# Editing a minibinder against Pedobacter TonB

The starting design is an 80-residue helical minibinder that lies with its third and fourth helices against the energy transducer TonB from Pedobacter. Every structure here is computed, and every gain, loss or tie is an estimate rather than a measurement.

Target sequence: MKKIALILLVSILGYHLGQAQTTTKGDELYSFVALKNPPQFPGGLPKFYKFLSDNLKYPAAARAKNIKGNVFASFVIEKDGSLGDIKILRGLGSGTEEEAERVLKSSPKWKPGSLNGKPVRTQYNIPIKFFPN

Starting binder: SEEEEILKAIETGDKEELKAIAKKLMEIMKENGITSPPIFFQLMFIREMLKNSDDEDELEYARELLKEVVKEVFKRIAEQ

The two are predicted to dock like this:
């Protein structure tokens, strides 16, 4: 519990501050809110929510328990626009975490964020809504 | 400054206070003509994550995200 919090806080501080942490070469991670040229899903964020809604497969175990709510995830939009480093910050159980990861992995490529004309890795946070029917 | 007052409130706020600050930031953005889908979605993410949260790690994650957003909003206000 405390170890997970420390890892999350260090990661946030590292990408927010951008200076003190050791990163792999060329792998510096930026917050999407601070970029003047943030990553863009084709057609914008409303189309990304529609993509998630259209492709989400509500797990049978979750349906049996009438589970409703949001799975909270973070992910990285890589320099090539692919999604990686998917982390489930809070799930609902009953297969919802696995389904959230699956649907995010199925995303078409985004236009990556850029800084000074060059693509950068960008962290995104998203609620994925699990609602029966 | 308004920014400093908000940042101080974030440092000590409980989840209800942080949710209220996120809503206030959306109002501040509208009042100042700032339109940024990434910032609006991040504020909505914070509010939704905190709605039913009872986890201190989630509160601290939200606190750091919200501070980042506050700084960016006021930076953009200053740049107008």
């Amino acid at each position: 519990m405390k170890k997970i919090a420390l890892i999350l806080l260090v990661s946030i501080l590292g990408y927010h501050l951008g200076q003190a942490q050791t990163t792999t070469k060329g792998d510096e991670l930026y917050s999407f809110v601070a970029l003047k040229n943030p990553p863009q899903f084709p057609g914008g964020l409303p189309k990304f929510y529609k993509f998630l809604s259209d492709n989400l497969k509500y797990p049978a175990a979750a349906r049996a328990k009438n589970i409703k709510g949001n799975v909270f995830a973070s992910f990285v939009i890589e320099k090539d626009g692919s999604l990686g480093d998917i982390k489930i910050l809070r799930g609902l159980g009953s297969g919802t975490e696995e389904e959230a990861e699956r649907v995010l992995k199925s995303s078409p490529k985004w236009k990556p964020g850029s800084l000074n004309g060059k693509p950068v890795r960008t962290q995104y946070n998203i609620p994925i809504k699990f609602f029966p029917n | 400054s308004e920014e400093e007052e908000i940042l101080k409130a974030i440092e000590t706020g409980d989840k209800e206070e942080l949710k209220a600050i996120a809503k206030k930031l959306m109002e501040i953005m509208k009042e100042n003509g700032i339109t940024s889908p990434p910032i609006f979605f991040q504020l909505m993410f914070i509010r939704e994550m905190l709605k039913n949260s009872d986890d201190e790690d989630e509160l601290e994650y939200a606190r750091e995200l919200l501070k980042e957003v506050v700084k960016e909003v006021f930076k953009r206000i200053a740049e107008q």

On helix 3, the binder's P38, I39, F41 and Q42 meet a largely nonpolar patch formed by the target's F32, V33, P38, L45 and Y49. Further along, the binder's F45, E48 and M49 face the target's strands, around F72. Helix 4 runs alongside, with polar links to the target's R90, N125, S31 and V33, among others.

## Round 1: E48W

The binder's E48, on helix 3, hydrogen-bonds to the target's N70 and rests against F72. As a result of E48W, much of the predicted affinity is lost.

The variant has no reliable docked position, so its contacts are unknown. Plausibly, a bulky indole does not fit where the flexible glutamate lies.

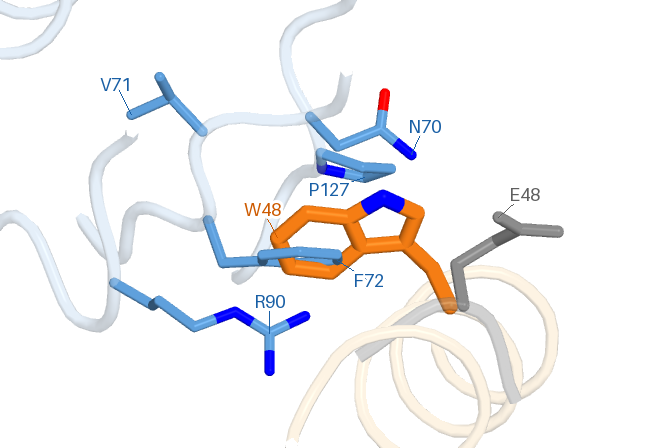
E48W laid onto the earlier pose near the target's N70, F72 and R90, with the old side chain gray, the new one orange and target residues blue. Throughout, dashed lines are the polar contacts of just the one model drawn; the text counts only contacts that most of the models share.

## Round 2: M49R

Next door, the binder's M49 leans on the target's F72, and its backbone hydrogen-bonds to R90. If the binder takes on M49R, its engagement with the target will likely be severely impaired.

The arginine only grazes the target's L89. The binder moves, losing its contacts from F41 to the target's L45, from Q42 to F32 and from E48 to N70. A charge probably sits poorly on this greasy patch, especially a positive one near the target's R90.

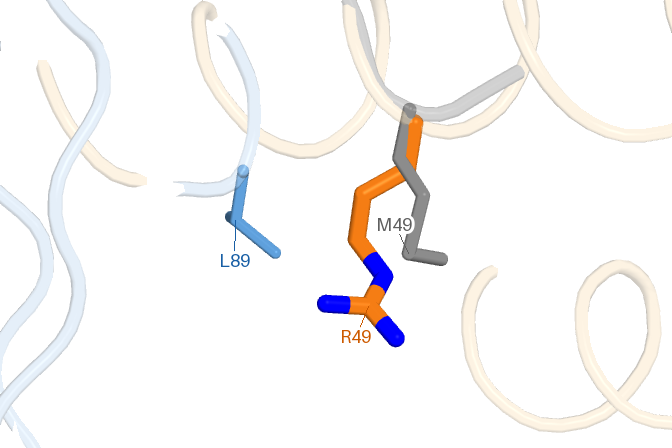
M49R by the target's L89, with the old binder laid onto the new pose.

## Round 3: V69R

The binder's V69, on helix 4, makes no lasting contact with the target. The predicted verdict on V69R: probably a far worse binder.

The arginine reaches the target's V33, and helix 3 picks up contacts with the target's L45, P46 and Y124. But the binder's Q42 loses the target's F32 and N125, and E48 loses N70. The long, charged side chain may disturb how the neighboring helix is seated.

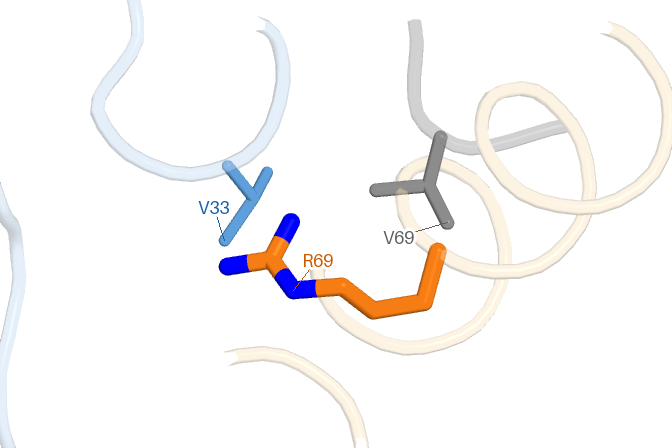
V69R beside the target's V33.

## Round 4: F45I

The binder's F45 sits in the middle of the interface, touching the target's F72, L89, N125, I126 and P127. The F45I variant's computed binding is on par with that of the running best, so the edit is not kept.

The isoleucine touches the target's Y49 and P127 in a shifted pose. The binder's Q42 and E48 lose their hydrogen bonds, while its F41 gains the target's P46 and its M49 gains N70 and P127. The new packing seems to compensate for the old.

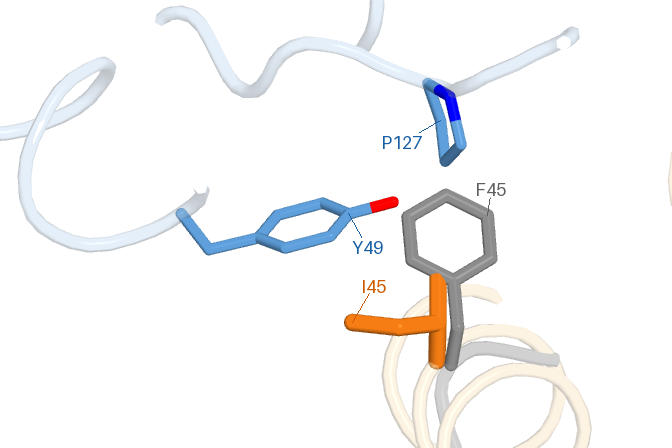
F45I with the target's Y49 and P127, the old binder laid onto the new pose.

## Round 5: E58D

On helix 4, the binder's E58 lies along the target's R90 and forms a salt bridge with it. With E58D, predicted affinity is neither appreciably gained nor lost, and the glutamate stays.

The shorter aspartate keeps the salt bridge, which may be what matters most here. The binder's M49 loses its backbone bond to R90 but gains the target's L89, while the binder's N52 and D55 reach F72 and R90, respectively.

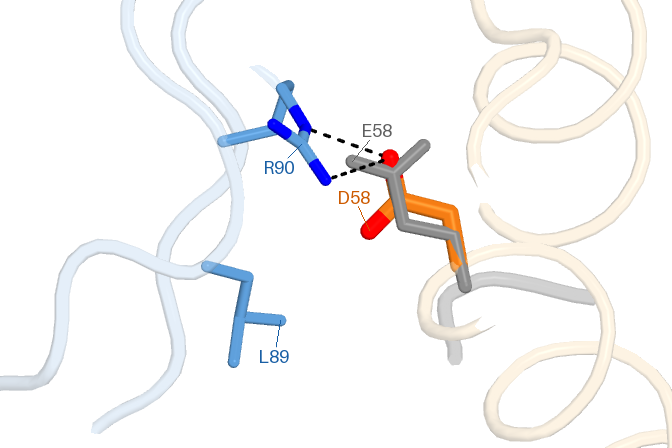
E58D near the target's L89 and R90.

## Round 6: S53V

The binder's S53, in the loop between helices 3 and 4, just brushes the target's R90. With S53V, engagement is expected to be enhanced, and this becomes the running best.

The valine is no more involved with R90 than the serine. Elsewhere, the binder's M49 gains the target's L89, and E48 loses its bond to N70. The contacts do not clearly explain the gain, though a branched side chain might restrain the loop.

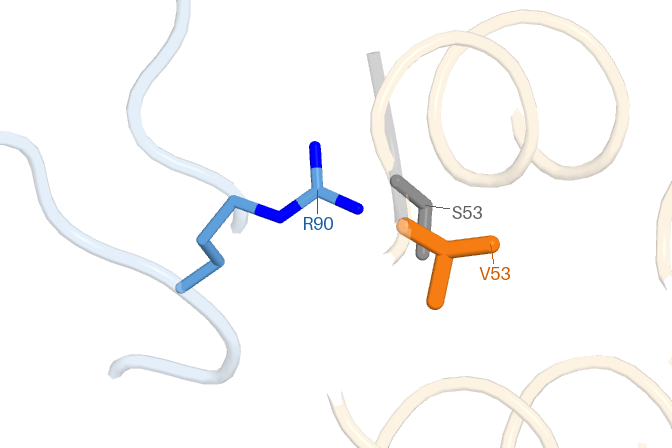
S53V next to the target's R90.

## Round 7: E72V

The binder's E72, late in helix 4, rests on the target's A34. On the S53V background, E72V is predicted to be a roughly neutral change, and it is set aside.

The valine touches both V33 and A34 of the target, and the binder's E68 also meets V33. Extra nonpolar contact at this edge apparently adds little.

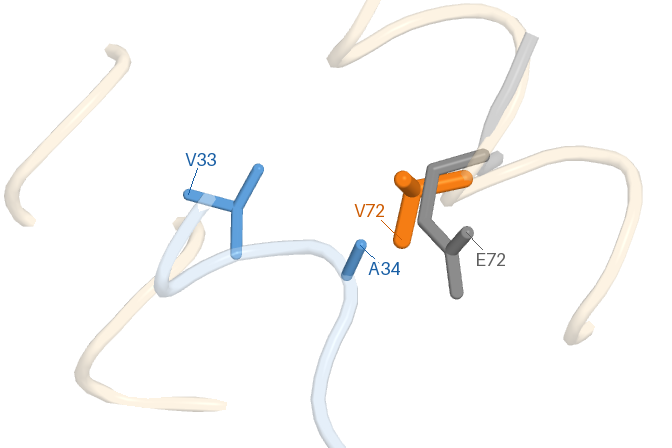
E72V against the target's V33 and A34.

## Round 8: Q42M

The binder's Q42, on helix 3, lies against the target's F32 and V33 and hydrogen-bonds to N125. The Q42M variant's modelled binding is weaker than that of the running best.

Methionine keeps the F32 and V33 contacts but has no amide to pair with N125, and the binder's P38 slips off the target's P38. With the side chain's own packing retained, the missing hydrogen bond is a likely cause.

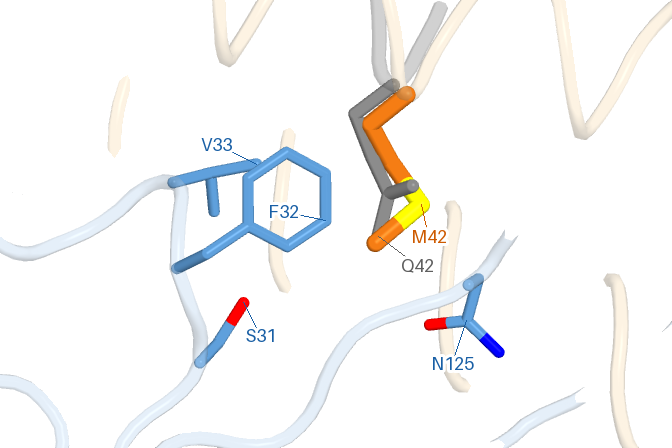
Q42M among the target's S31, F32, V33 and N125.

## Round 9: M49I

In the running best, the binder's M49 touches the target's F72 and L89 and has its backbone bond to R90. M49I costs the design some predicted affinity.

Isoleucine keeps F72 and the backbone bond but misses L89. Added contacts from the binder's E68 to the target's V33 and from E79 to K36 do not compensate. Being hydrophobic seems insufficient here, and a shorter, beta-branched side chain may cover too little of the patch.

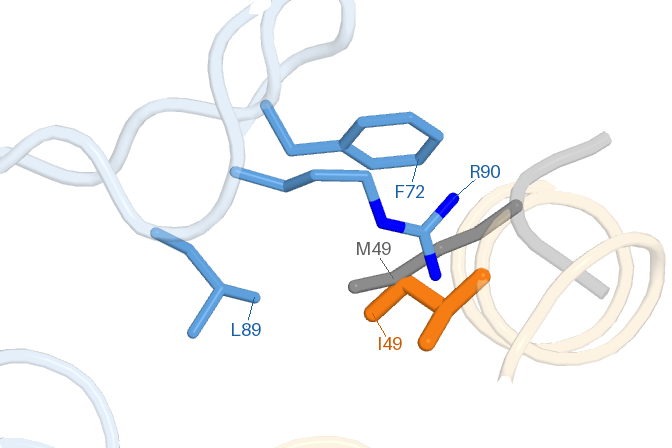
M49I facing the target's F72, L89 and R90.

## Round 10: Y61W

The binder's Y61, on helix 4, rests on the target's L89. If the binder takes on Y61W, its engagement will likely be impaired.

Tryptophan still touches L89, and the binder's E48 regains its bond to the target's N70, but the binder's F45 loses L89. The larger ring may crowd its neighbor off this shared leucine.

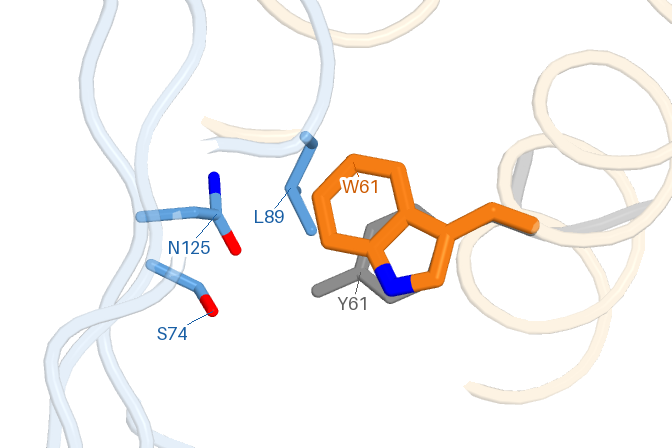
Y61W near the target's S74, L89 and N125.

## Round 11: M49R

M49R returns, now with V53 in place, replacing the methionine that touches the target's F72 and L89 and bonds to R90 through its backbone. The computed assessment: probably a much worse binder.

The arginine lies on L89 but loses F72 and the backbone bond. The pose moves again, with the binder's F41 trading the target's L45 for P127 and the binder's F45 losing P127. A similar result on both backgrounds suggests that the trouble is the arginine itself.

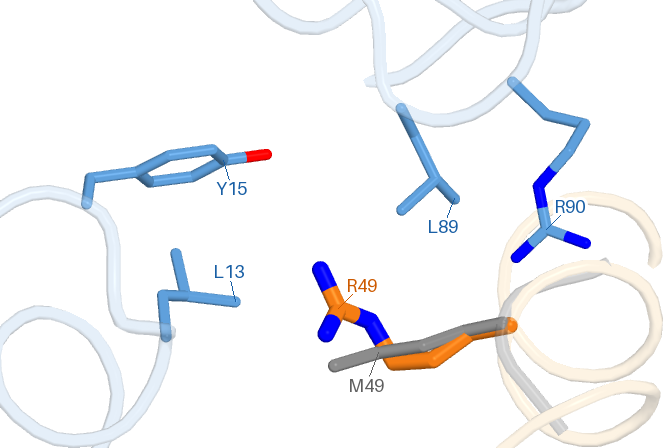
M49R with the target's L13, Y15, L89 and R90, the old binder laid onto the new pose.

## Round 12: M49F

The same binder methionine, seated on the target's F72 and L89, now becomes phenylalanine. The M49F variant's predicted binding is stronger than that of the running best, so it is carried forward along with S53V.

The ring contacts the target's F72 and R90, and the backbone bond to R90 holds. The binder's E48 recovers its bond to N70, and E68 touches V33. A broad, uncharged ring probably suits the aromatic F72 and the long R90 side chain better than methionine or isoleucine does.

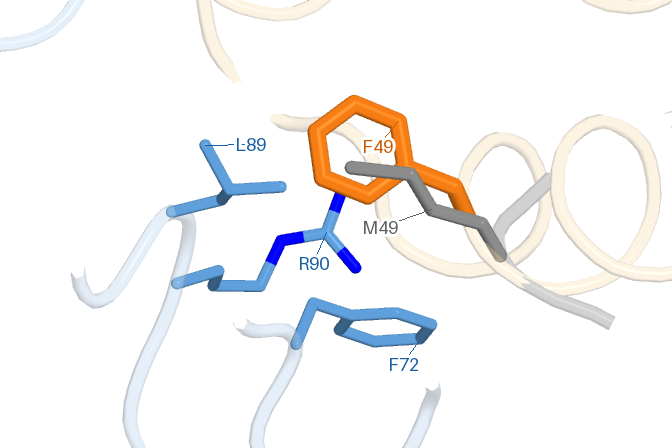
M49F with the target's F72, L89 and R90.

## Round 13: F49E

The binder's new F49, lying against the target's F72 and R90, is changed to glutamate. As a result of F49E, predicted affinity falls sharply.

No trustworthy placement of the binder emerges. An acid could in principle pair with R90, but taken with the arginine results, this suggests that the site favors nonpolar surface over either charge.

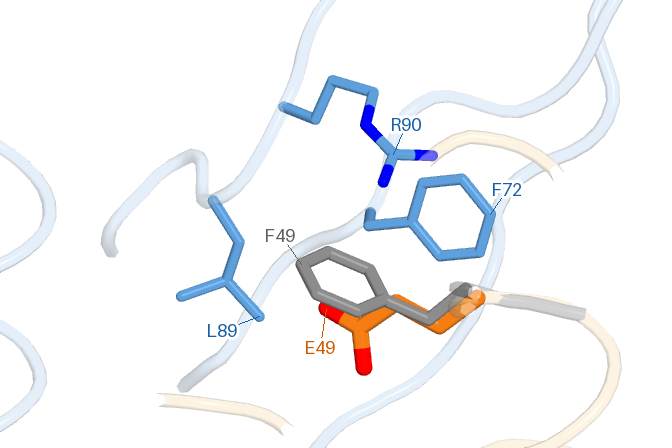
F49E laid onto the earlier pose by the target's F72, L89 and R90.

## Round 14: F41H

The binder's F41, on helix 3, nestles among the target's F32, L45, Y49 and I126. With F41H, engagement is expected to be preserved, and the running best is unchanged.

Histidine touches the target's L45, Y49 and Y124, and hydrogen-bonds to Y49 and the backbone of N125. The binder's Y61 also bonds to N125. These polar links plausibly offset the lost packing against F32 and I126.

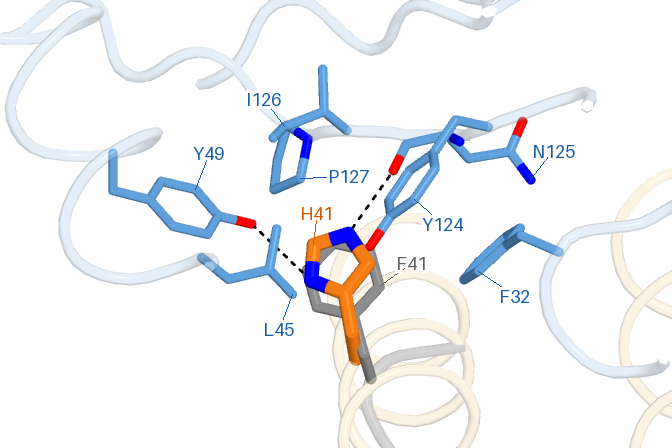
H41 replacing the binder's F41 among the target's F32, L45, Y49, Y124, N125 and I126.

## Round 15: E72M

The binder's E72, still resting on the target's A34, becomes methionine. The prediction for E72M: probably a neutral change, and it is not adopted.

Methionine keeps the A34 contact, while the binder's R76 loses its bond to the backbone of the target's V33. With glutamate, valine and methionine faring alike, this position looks tolerant.

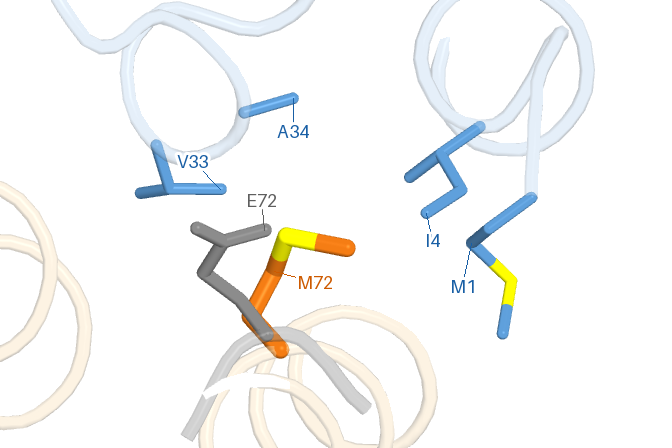
E72M near the target's V33 and A34.

## Round 16: Y61M

In the running best, the binder's Y61 touches the target's L8, I12 and L89. The Y61M variant is computed to bind more weakly.

Of these, methionine keeps only L89. The binder's Q42 loses the target's F32 and N125, although I39 gains V33 and F41 gains P46. Since tryptophan also falls short, tyrosine's particular size and shape may help keep the neighboring helix 3 contacts in place.

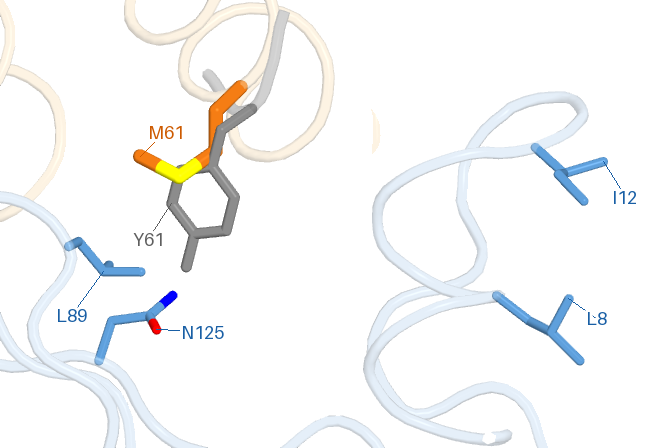
Y61M with the target's L8, I12, L89 and N125.

## Round 17: E64K

The binder's E64, on helix 4, only skims the target's L9 and I12. As a result of E64K, predicted affinity is gained, and the edit is kept.

The lysine has no persistent partner on the target, and the binder's P38 and E68 lose their contacts with the target's P38 and V33, respectively. The contacts do not explain the improvement. One guess is that lysine eases charge repulsion within the acid-rich helix 4.

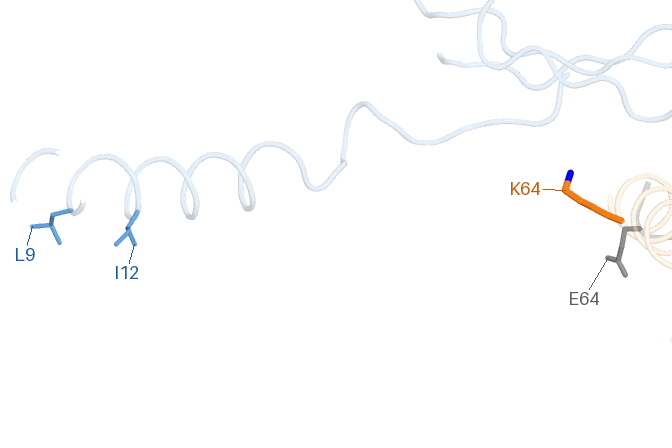
E64K near the target's L9 and I12.

## The final design and what this target wants

The overall best carries S53V, M49F and E64K. It is predicted to bind far better than the starting design, with a confidently modelled interface.

Final binder: SEEEEILKAIETGDKEELKAIAKKLMEIMKENGITSPPIFFQLMFIREFLKNVDDEDELEYARKLLKEVVKEVFKRIAEQ

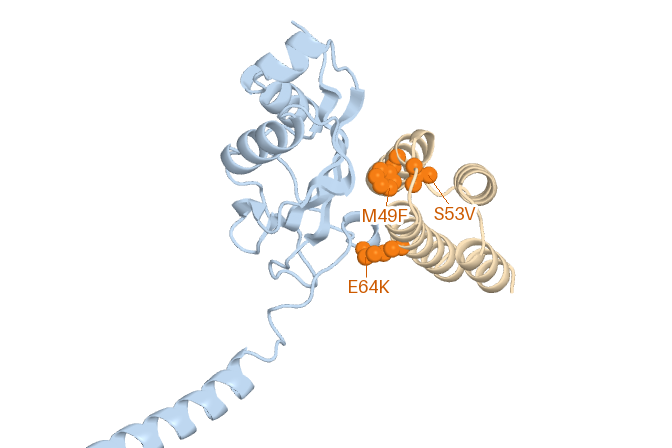
The final complex, with the target pale blue, the binder pale orange and the side chains that differ from the start as orange spheres.

The predictions favor an interface carried by helix 3. Binder position 49 is especially sensitive and does best with phenylalanine against the target's F72, L89 and R90. Position 42 prefers glutamine, which both packs against the target's F32 and V33 and bonds to N125. The binder's F41 and F45 supply further packing, though histidine at 41 or isoleucine at 45 does about as well through different contacts.

On helix 4, they favor tyrosine at binder position 61, over the target's L89, and accept either acid at 58 opposite R90. Binder position 72 is permissive. Valine at 53 and lysine at 64 help despite little direct contact, for reasons that remain uncertain.

The changes to avoid in the binder, by these estimates, are a charge at 49, tryptophan at 48 and arginine at 69. Smaller penalties come with isoleucine at 49, methionine at 42, and tryptophan or methionine at 61.